# Mutational analysis of a nanobody designed against a Brevibacillus DUF3116 protein

The target is a DUF3116 family protein from Brevibacillus, or possibly one domain of it. The site is a largely helical surface, bordered by loops and the C-terminal tail, that mixes charged and hydrophobic side chains. All structures and binding effects described here are computed, not measured.

Target sequence: MSLDYFDQIIKRLSREDLTVLEILRDRQATLAKSSMSMDKLQHESEMSRALLRKTVYRLNANYFIESEANNRNQSYFLTSYGDQALTKIKEIEGGI

Starting nanobody (VHH): QVQLVESGGGLVQAGGSLRLSCAASRRTLFAKVMAWFRQAPGKEREFVAKIRLFSGKTTYGDSVKGRFTISRDNAEYLVYLQMDSLKPEDTAVYYCAAGPSLSAGTSPEDYYYWGQGTQVTVSS

Numbering runs sequentially along each chain and follows no antibody scheme. All mutations are in the nanobody. Each trial modifies, and is compared with, the best design so far, called the incumbent.

## CDR1 and the surrounding contacts

Trial 1 tests L29F+S55Q+Y113F. L29 in CDR1 rests against target S14, L18 and E93, S55 in CDR2 grazes target E46, and Y113 in CDR3 lies on target I96. The variant underperforms the starting design by a wide margin in silico. No reliable pose emerges, so crowding by the larger F29 is only a possibility.

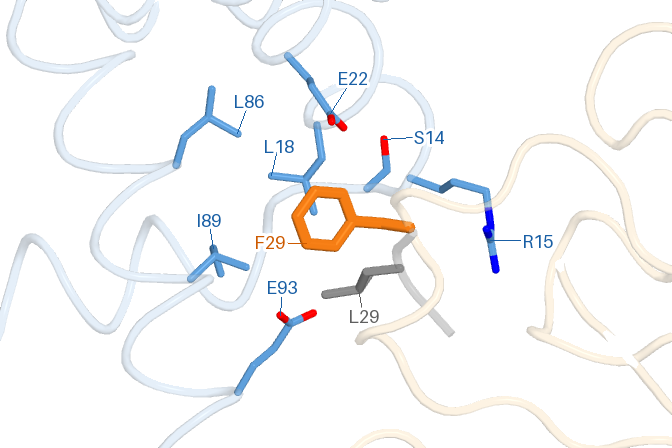
L29F near target S14, L18 and E93, with the old side chain in gray, the new one in orange and target residues in blue. Here and below, any dashes link polar atoms that lie close in one sampled model; the text counts only contacts that most of the models share.

Trial 2 introduces L29I+F30S+L102A. Next to L29, F30 contacts target L18, E22, L86, K90, G95 and I96, while L102 in CDR3 touches target E46. The combination is predicted to impair binding severely. Its geometry is uncertain, but a small polar serine would plausibly leave the hydrophobic patch beneath F30 uncovered.

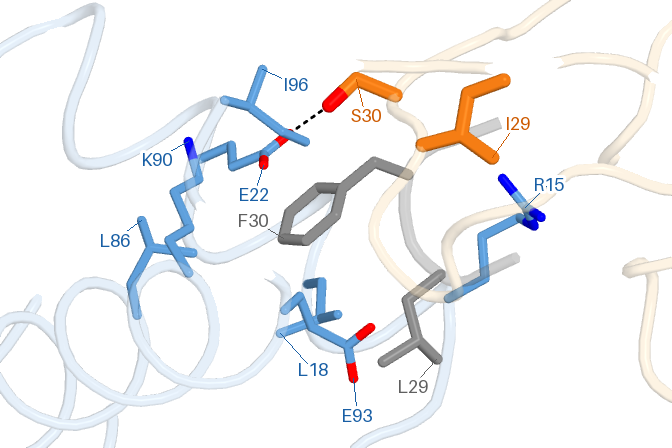
F30S and L29I with target L18, E22, L86 and K90.

In trial 3, the mutations are K32R+F54H. K32 in CDR1 touches target T19 and forms a salt bridge with target E22, and F54 in CDR2 sits among target R15, E16, T19 and M47. The pair is computed to be strongly unfavorable. The variant cannot be placed with confidence, leaving no contacts to explain the loss.

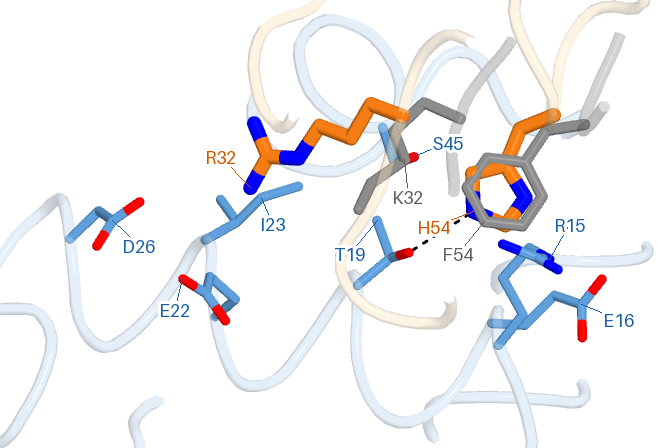
F54H and K32R with target R15, E16, T19 and E22.

Trial 4 makes A31Q+K32N+R52A. The A31 backbone hydrogen-bonds to target R15, while K32 and the CDR2 residue R52 pair with target E22 and E46, respectively. In silico, this variant greatly underperforms. No dependable pose is available, although removing the positive partners of both glutamates is a reasonable explanation.

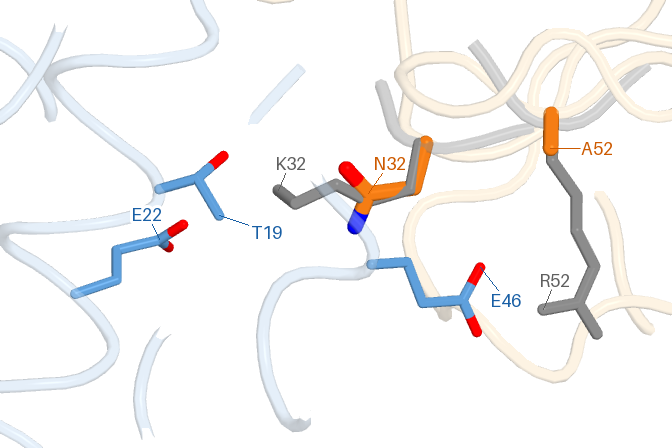
K32N and R52A, overlaid on the earlier design's pose, with target T19, E22 and E46.

Trial 5 applies P100F+S107R to CDR3 residues that have no steady contact with the target. The change is predicted to impair binding, and the bound arrangement is unresolved. Proline restricts the backbone, so the loop may change shape, but either new side chain could equally be responsible.

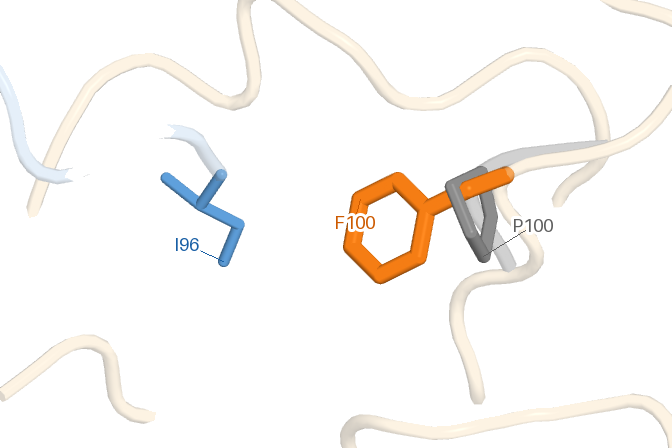
P100F with target I96.

Trial 6 combines A31V+F54Y. A31 meets target R15 through its backbone, and F54 lies against that arginine and target E16, T19 and M47. The computed effect is highly unfavorable. There is no trustworthy pose, but both mutations add bulk near target R15, where room may be limited.

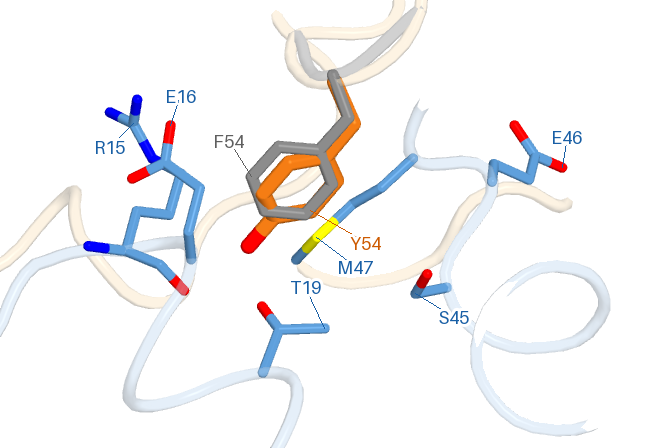
F54Y, superimposed on the earlier design's pose, with target R15, E16, T19 and M47.

Trial 7 examines T28H+F30I. T28 hydrogen-bonds to target R15 through both backbone and side chain, and F30 covers target L18 and L86. The variant underperforms in silico and has no well-defined placement. Loss of the threonine hydroxyl, the flat aromatic ring or both may account for this.

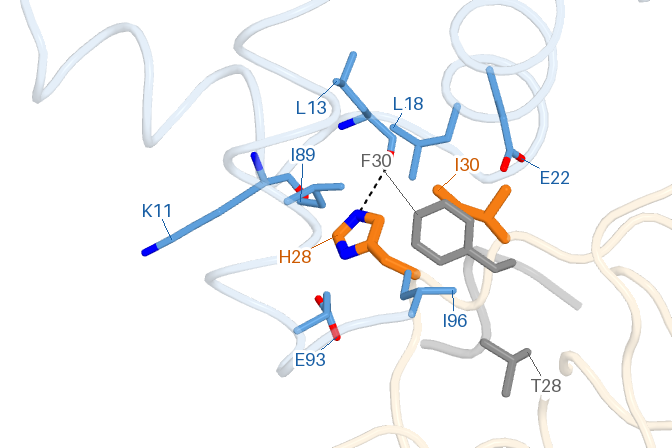
F30I and T28H with target K11, L13, L18 and E22.

Trial 8 carries R27S+F30Y+R52T. R27 hydrogen-bonds to the backbone of target K11 and L13, F30 occupies the patch around target L18, and R52 pairs with target E46. Binding is predicted to be greatly impaired. With the pose uncertain, the lost arginine contacts and a hydroxyl on a hydrophobic surface are both candidate causes. The starting design remains the incumbent.

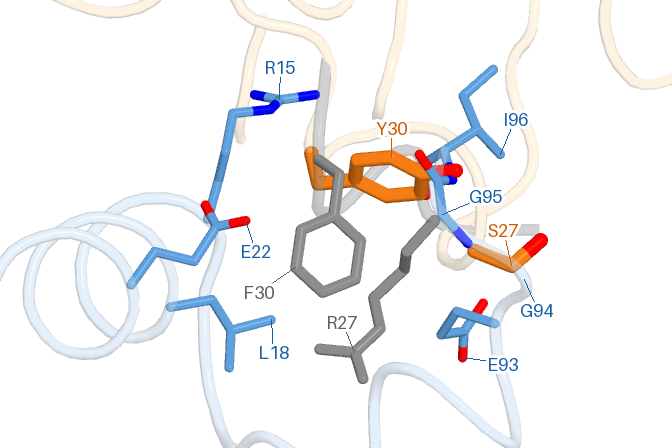
F30Y and R27S, overlaid on the earlier design's pose, with target R15, L18, E22 and I96.

## The surface around target L18, E22 and E46

Trial 9 pairs K32R+P100R. K32 touches target T19 and forms the salt bridge with target E22, whereas P100 makes no lasting contact. This variant outperforms the starting design in silico and becomes the incumbent, so both mutations carry forward.

R32 lies against target T19 and S45 and hydrogen-bonds to the backbone of target E44 and S45. R100 takes over the salt bridge with target E22, despite the nearby positive charge of target K90. Elsewhere, R26 settles against target E93 and S55 against target E46. The arginines probably divide the work, one reaching backbone groups while the other satisfies the glutamate. This could explain why K32R fares differently in trial 3, though neither mutation is tested alone.

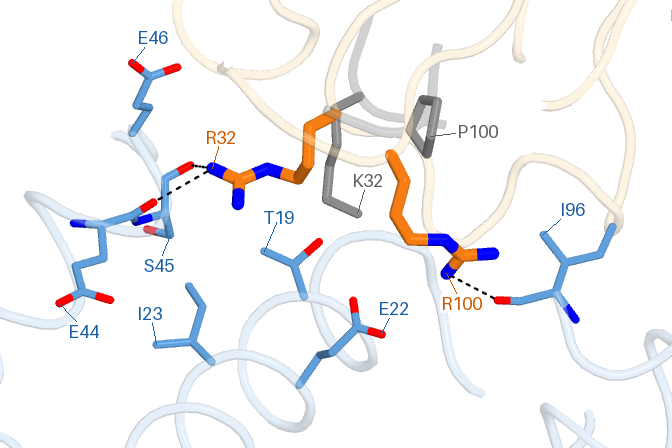
K32R and P100R with target T19, E22, E44 and S45.

Trial 10 tests F54H+G99A. F54 now contacts target R15, E16, T19, E46 and M47, and G99 in CDR3 has no stable target partner. The pair is computed to be about neutral and is not retained. H54 keeps the same neighbors and adds a hydrogen bond to target T19, but R100 loses its salt bridge with target E22. Gain and loss may cancel.

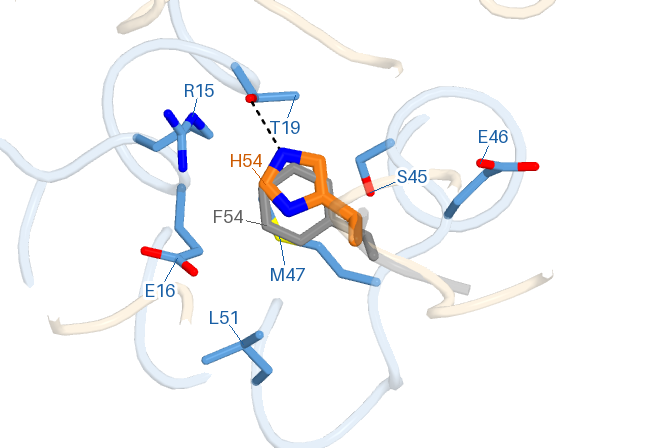
F54H with target R15, E16, T19, E46 and M47.

Trial 11 introduces F54W+L102Q. F54 sits between target R15 and M47, and both it and L102 touch target E46. The variant underperforms the incumbent heavily in silico. W54 reaches target L51 and hydrogen-bonds to target T19, while Q102 stays on target E46 and bonds to the backbone of target E44. R32 no longer rests on target S45. These contacts do not readily explain so large a loss, although the bulky indole may strain the fit.

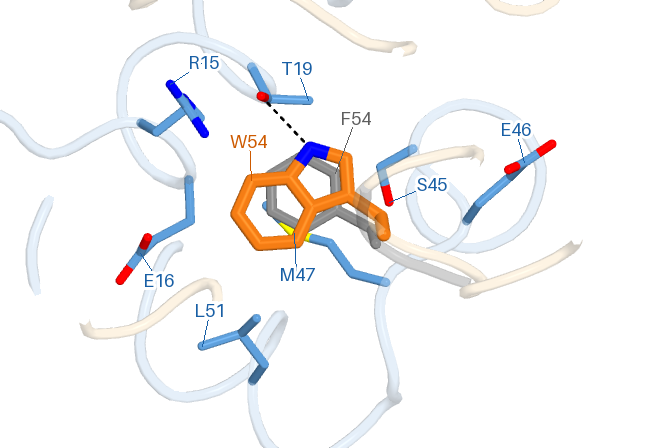
F54W with target R15, T19, M47 and L51.

Trial 12 makes S55F+R100K. S55 lies against target E46, and R100 pairs with target E22 near target K90. A large impairment of binding is predicted, with no credible pose. Phenylalanine may be too big for position 55, or lysine may not reproduce the reach and hydrogen-bonding geometry of arginine.

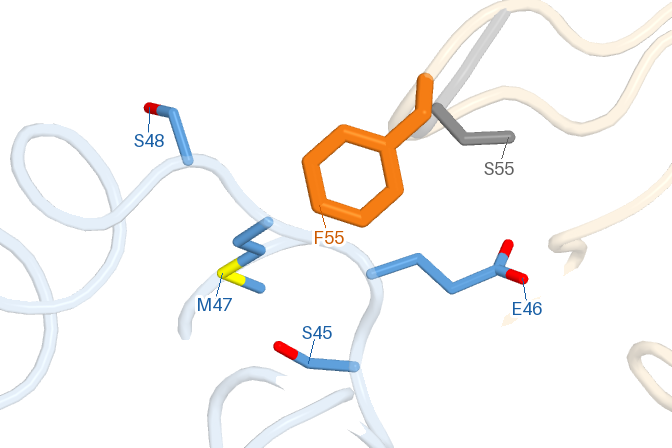
S55F, superimposed on the earlier design's pose, with target S45, E46, M47 and S48.

In trial 13, L29D+F30M replaces residues that share target L18, with F30 also touching target E22, L86, I89 and K90. The pair is computed to be very unfavorable. The new contacts cannot be assigned, but a carboxylate beside a leucine is likely to be costly, and flexible methionine may substitute poorly for a rigid ring.

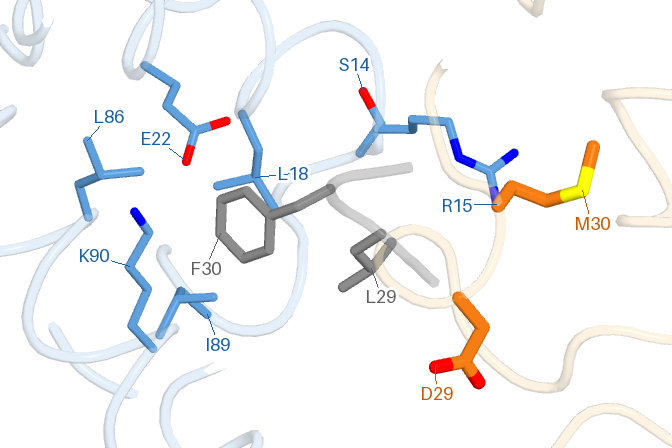
F30M and L29D, overlaid on the earlier design's pose, with target L18, E22, L86 and I89.

Trial 14 combines F30D+F54H. F30 covers the target L18 and L86 patch, and F54 adjoins target R15 and T19. This variant substantially underperforms in silico and lacks a reliable pose. Because F54H is tolerated in trial 10, suspicion falls on D30, which would bring negative charge onto a hydrophobic surface beside target E22.

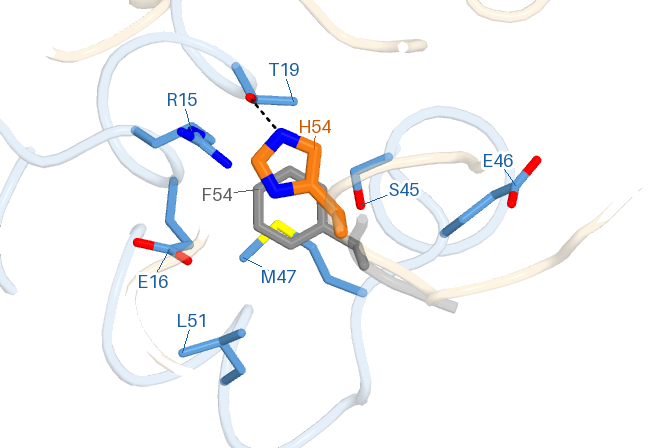
F54H with target R15, T19, E46 and M47.

## The target's C-terminal region and the edges of the site

Trial 15 applies F54H+Y112D+Y113V. F54 has its usual neighbors around target R15 and T19, and neither CDR3 tyrosine touches the target steadily in the incumbent. The combination is predicted to improve binding, and all three mutations pass into the new incumbent.

H54 again hydrogen-bonds to target T19. D112 and V113 both contact target I96, the last residue of the chain shown, whose backbone now hydrogen-bonds to the backbones of nanobody R27, L29 and F30. The smaller CDR3 side chains may let the tail settle against CDR1. Trial 10 suggests that H54 alone is not enough, but the individual contributions are not isolated.

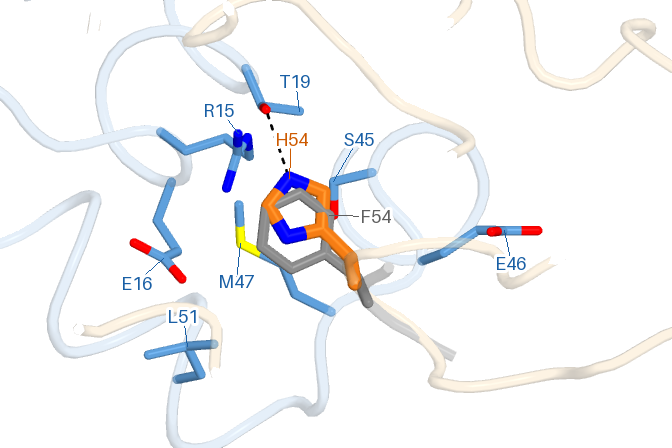
F54H with target R15, E16, T19 and M47.

Trial 16 tests L102M+D112N, at residues that touch target E46 and I96, respectively. The change is computed to be unfavorable. M102 preserves its contact, but N112 has no steady partner and L29 loses its backbone hydrogen bond to target I96. A looser hold on the tail is the likely cause, although methionine may contribute.

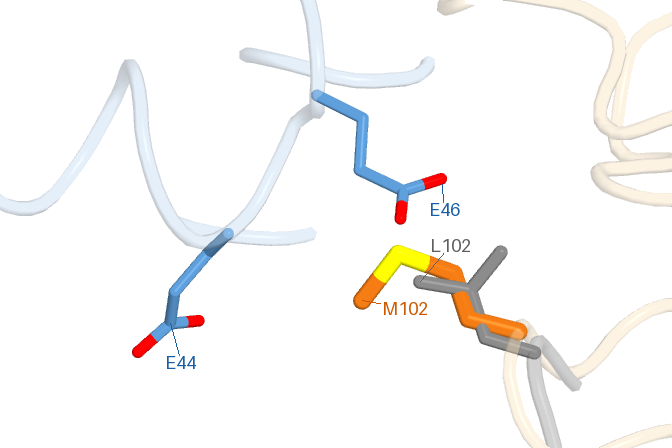
L102M with target E44 and E46.

Trial 17 introduces R26Y+D112S. In the incumbent, R26 in CDR1 hydrogen-bonds to the backbone of target K11 and L13 and forms a salt bridge with target E93, while D112 touches target I96. The variant underperforms in silico. Y26 contacts only target I92, and S112 makes no persistent contact. R27 and F30 gain contact with target E93, but they and L29 lose their backbone bonds to target I96. Both the lost arginine interactions and the loosened tail probably matter.

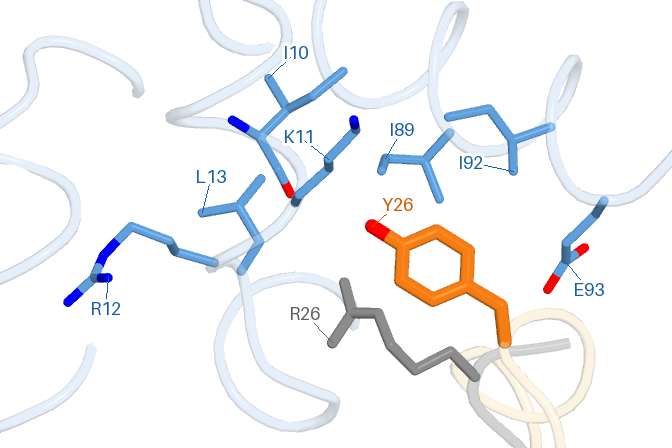
R26Y with target K11, L13, I92 and E93.

## The interface as a whole

The best design is that of trial 15, which carries K32R+F54H+P100R+Y112D+Y113V. It far outperforms the starting design in silico, and its interface is predicted with moderate confidence.

Final nanobody: QVQLVESGGGLVQAGGSLRLSCAASRRTLFARVMAWFRQAPGKEREFVAKIRLHSGKTTYGDSVKGRFTISRDNAEYLVYLQMDSLKPEDTAVYYCAAGRSLSAGTSPEDYDVWGQGTQVTVSS

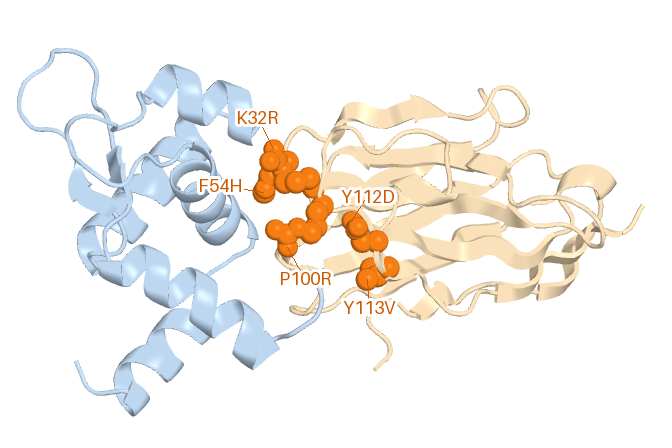
The final complex, with the target in pale blue, the nanobody in pale orange and side chains that differ from the start as orange spheres.

Because mutations are always tested in groups, preferences at single positions are inferences. The predictions favor a hydrophobic center in CDR1, with leucine at 29 against target L18 and phenylalanine at 30 over target L18, L86 and I89. Every variant that alters either position underperforms in silico. Target R15 is held by hydrogen bonds from T28 and by contacts with L53, framework Y77 and a compact ring at 54, either phenylalanine or histidine.

Around this center, the predictions favor arginines at 26, 52 and 100 facing target E93, E46 and E22, respectively, and another at 32 for the backbone of target E44 and S45. Serine at 55 and leucine at 102 flank target E46. Aspartate at 112 and valine at 113 accompany a pose in which target I96 bonds to the CDR1 backbone.

The predictions argue against acidic residues at 29 or 30, against larger rings at 54 or an aromatic side chain at 55, and against removing the positive partners of the target's glutamates or releasing its tail.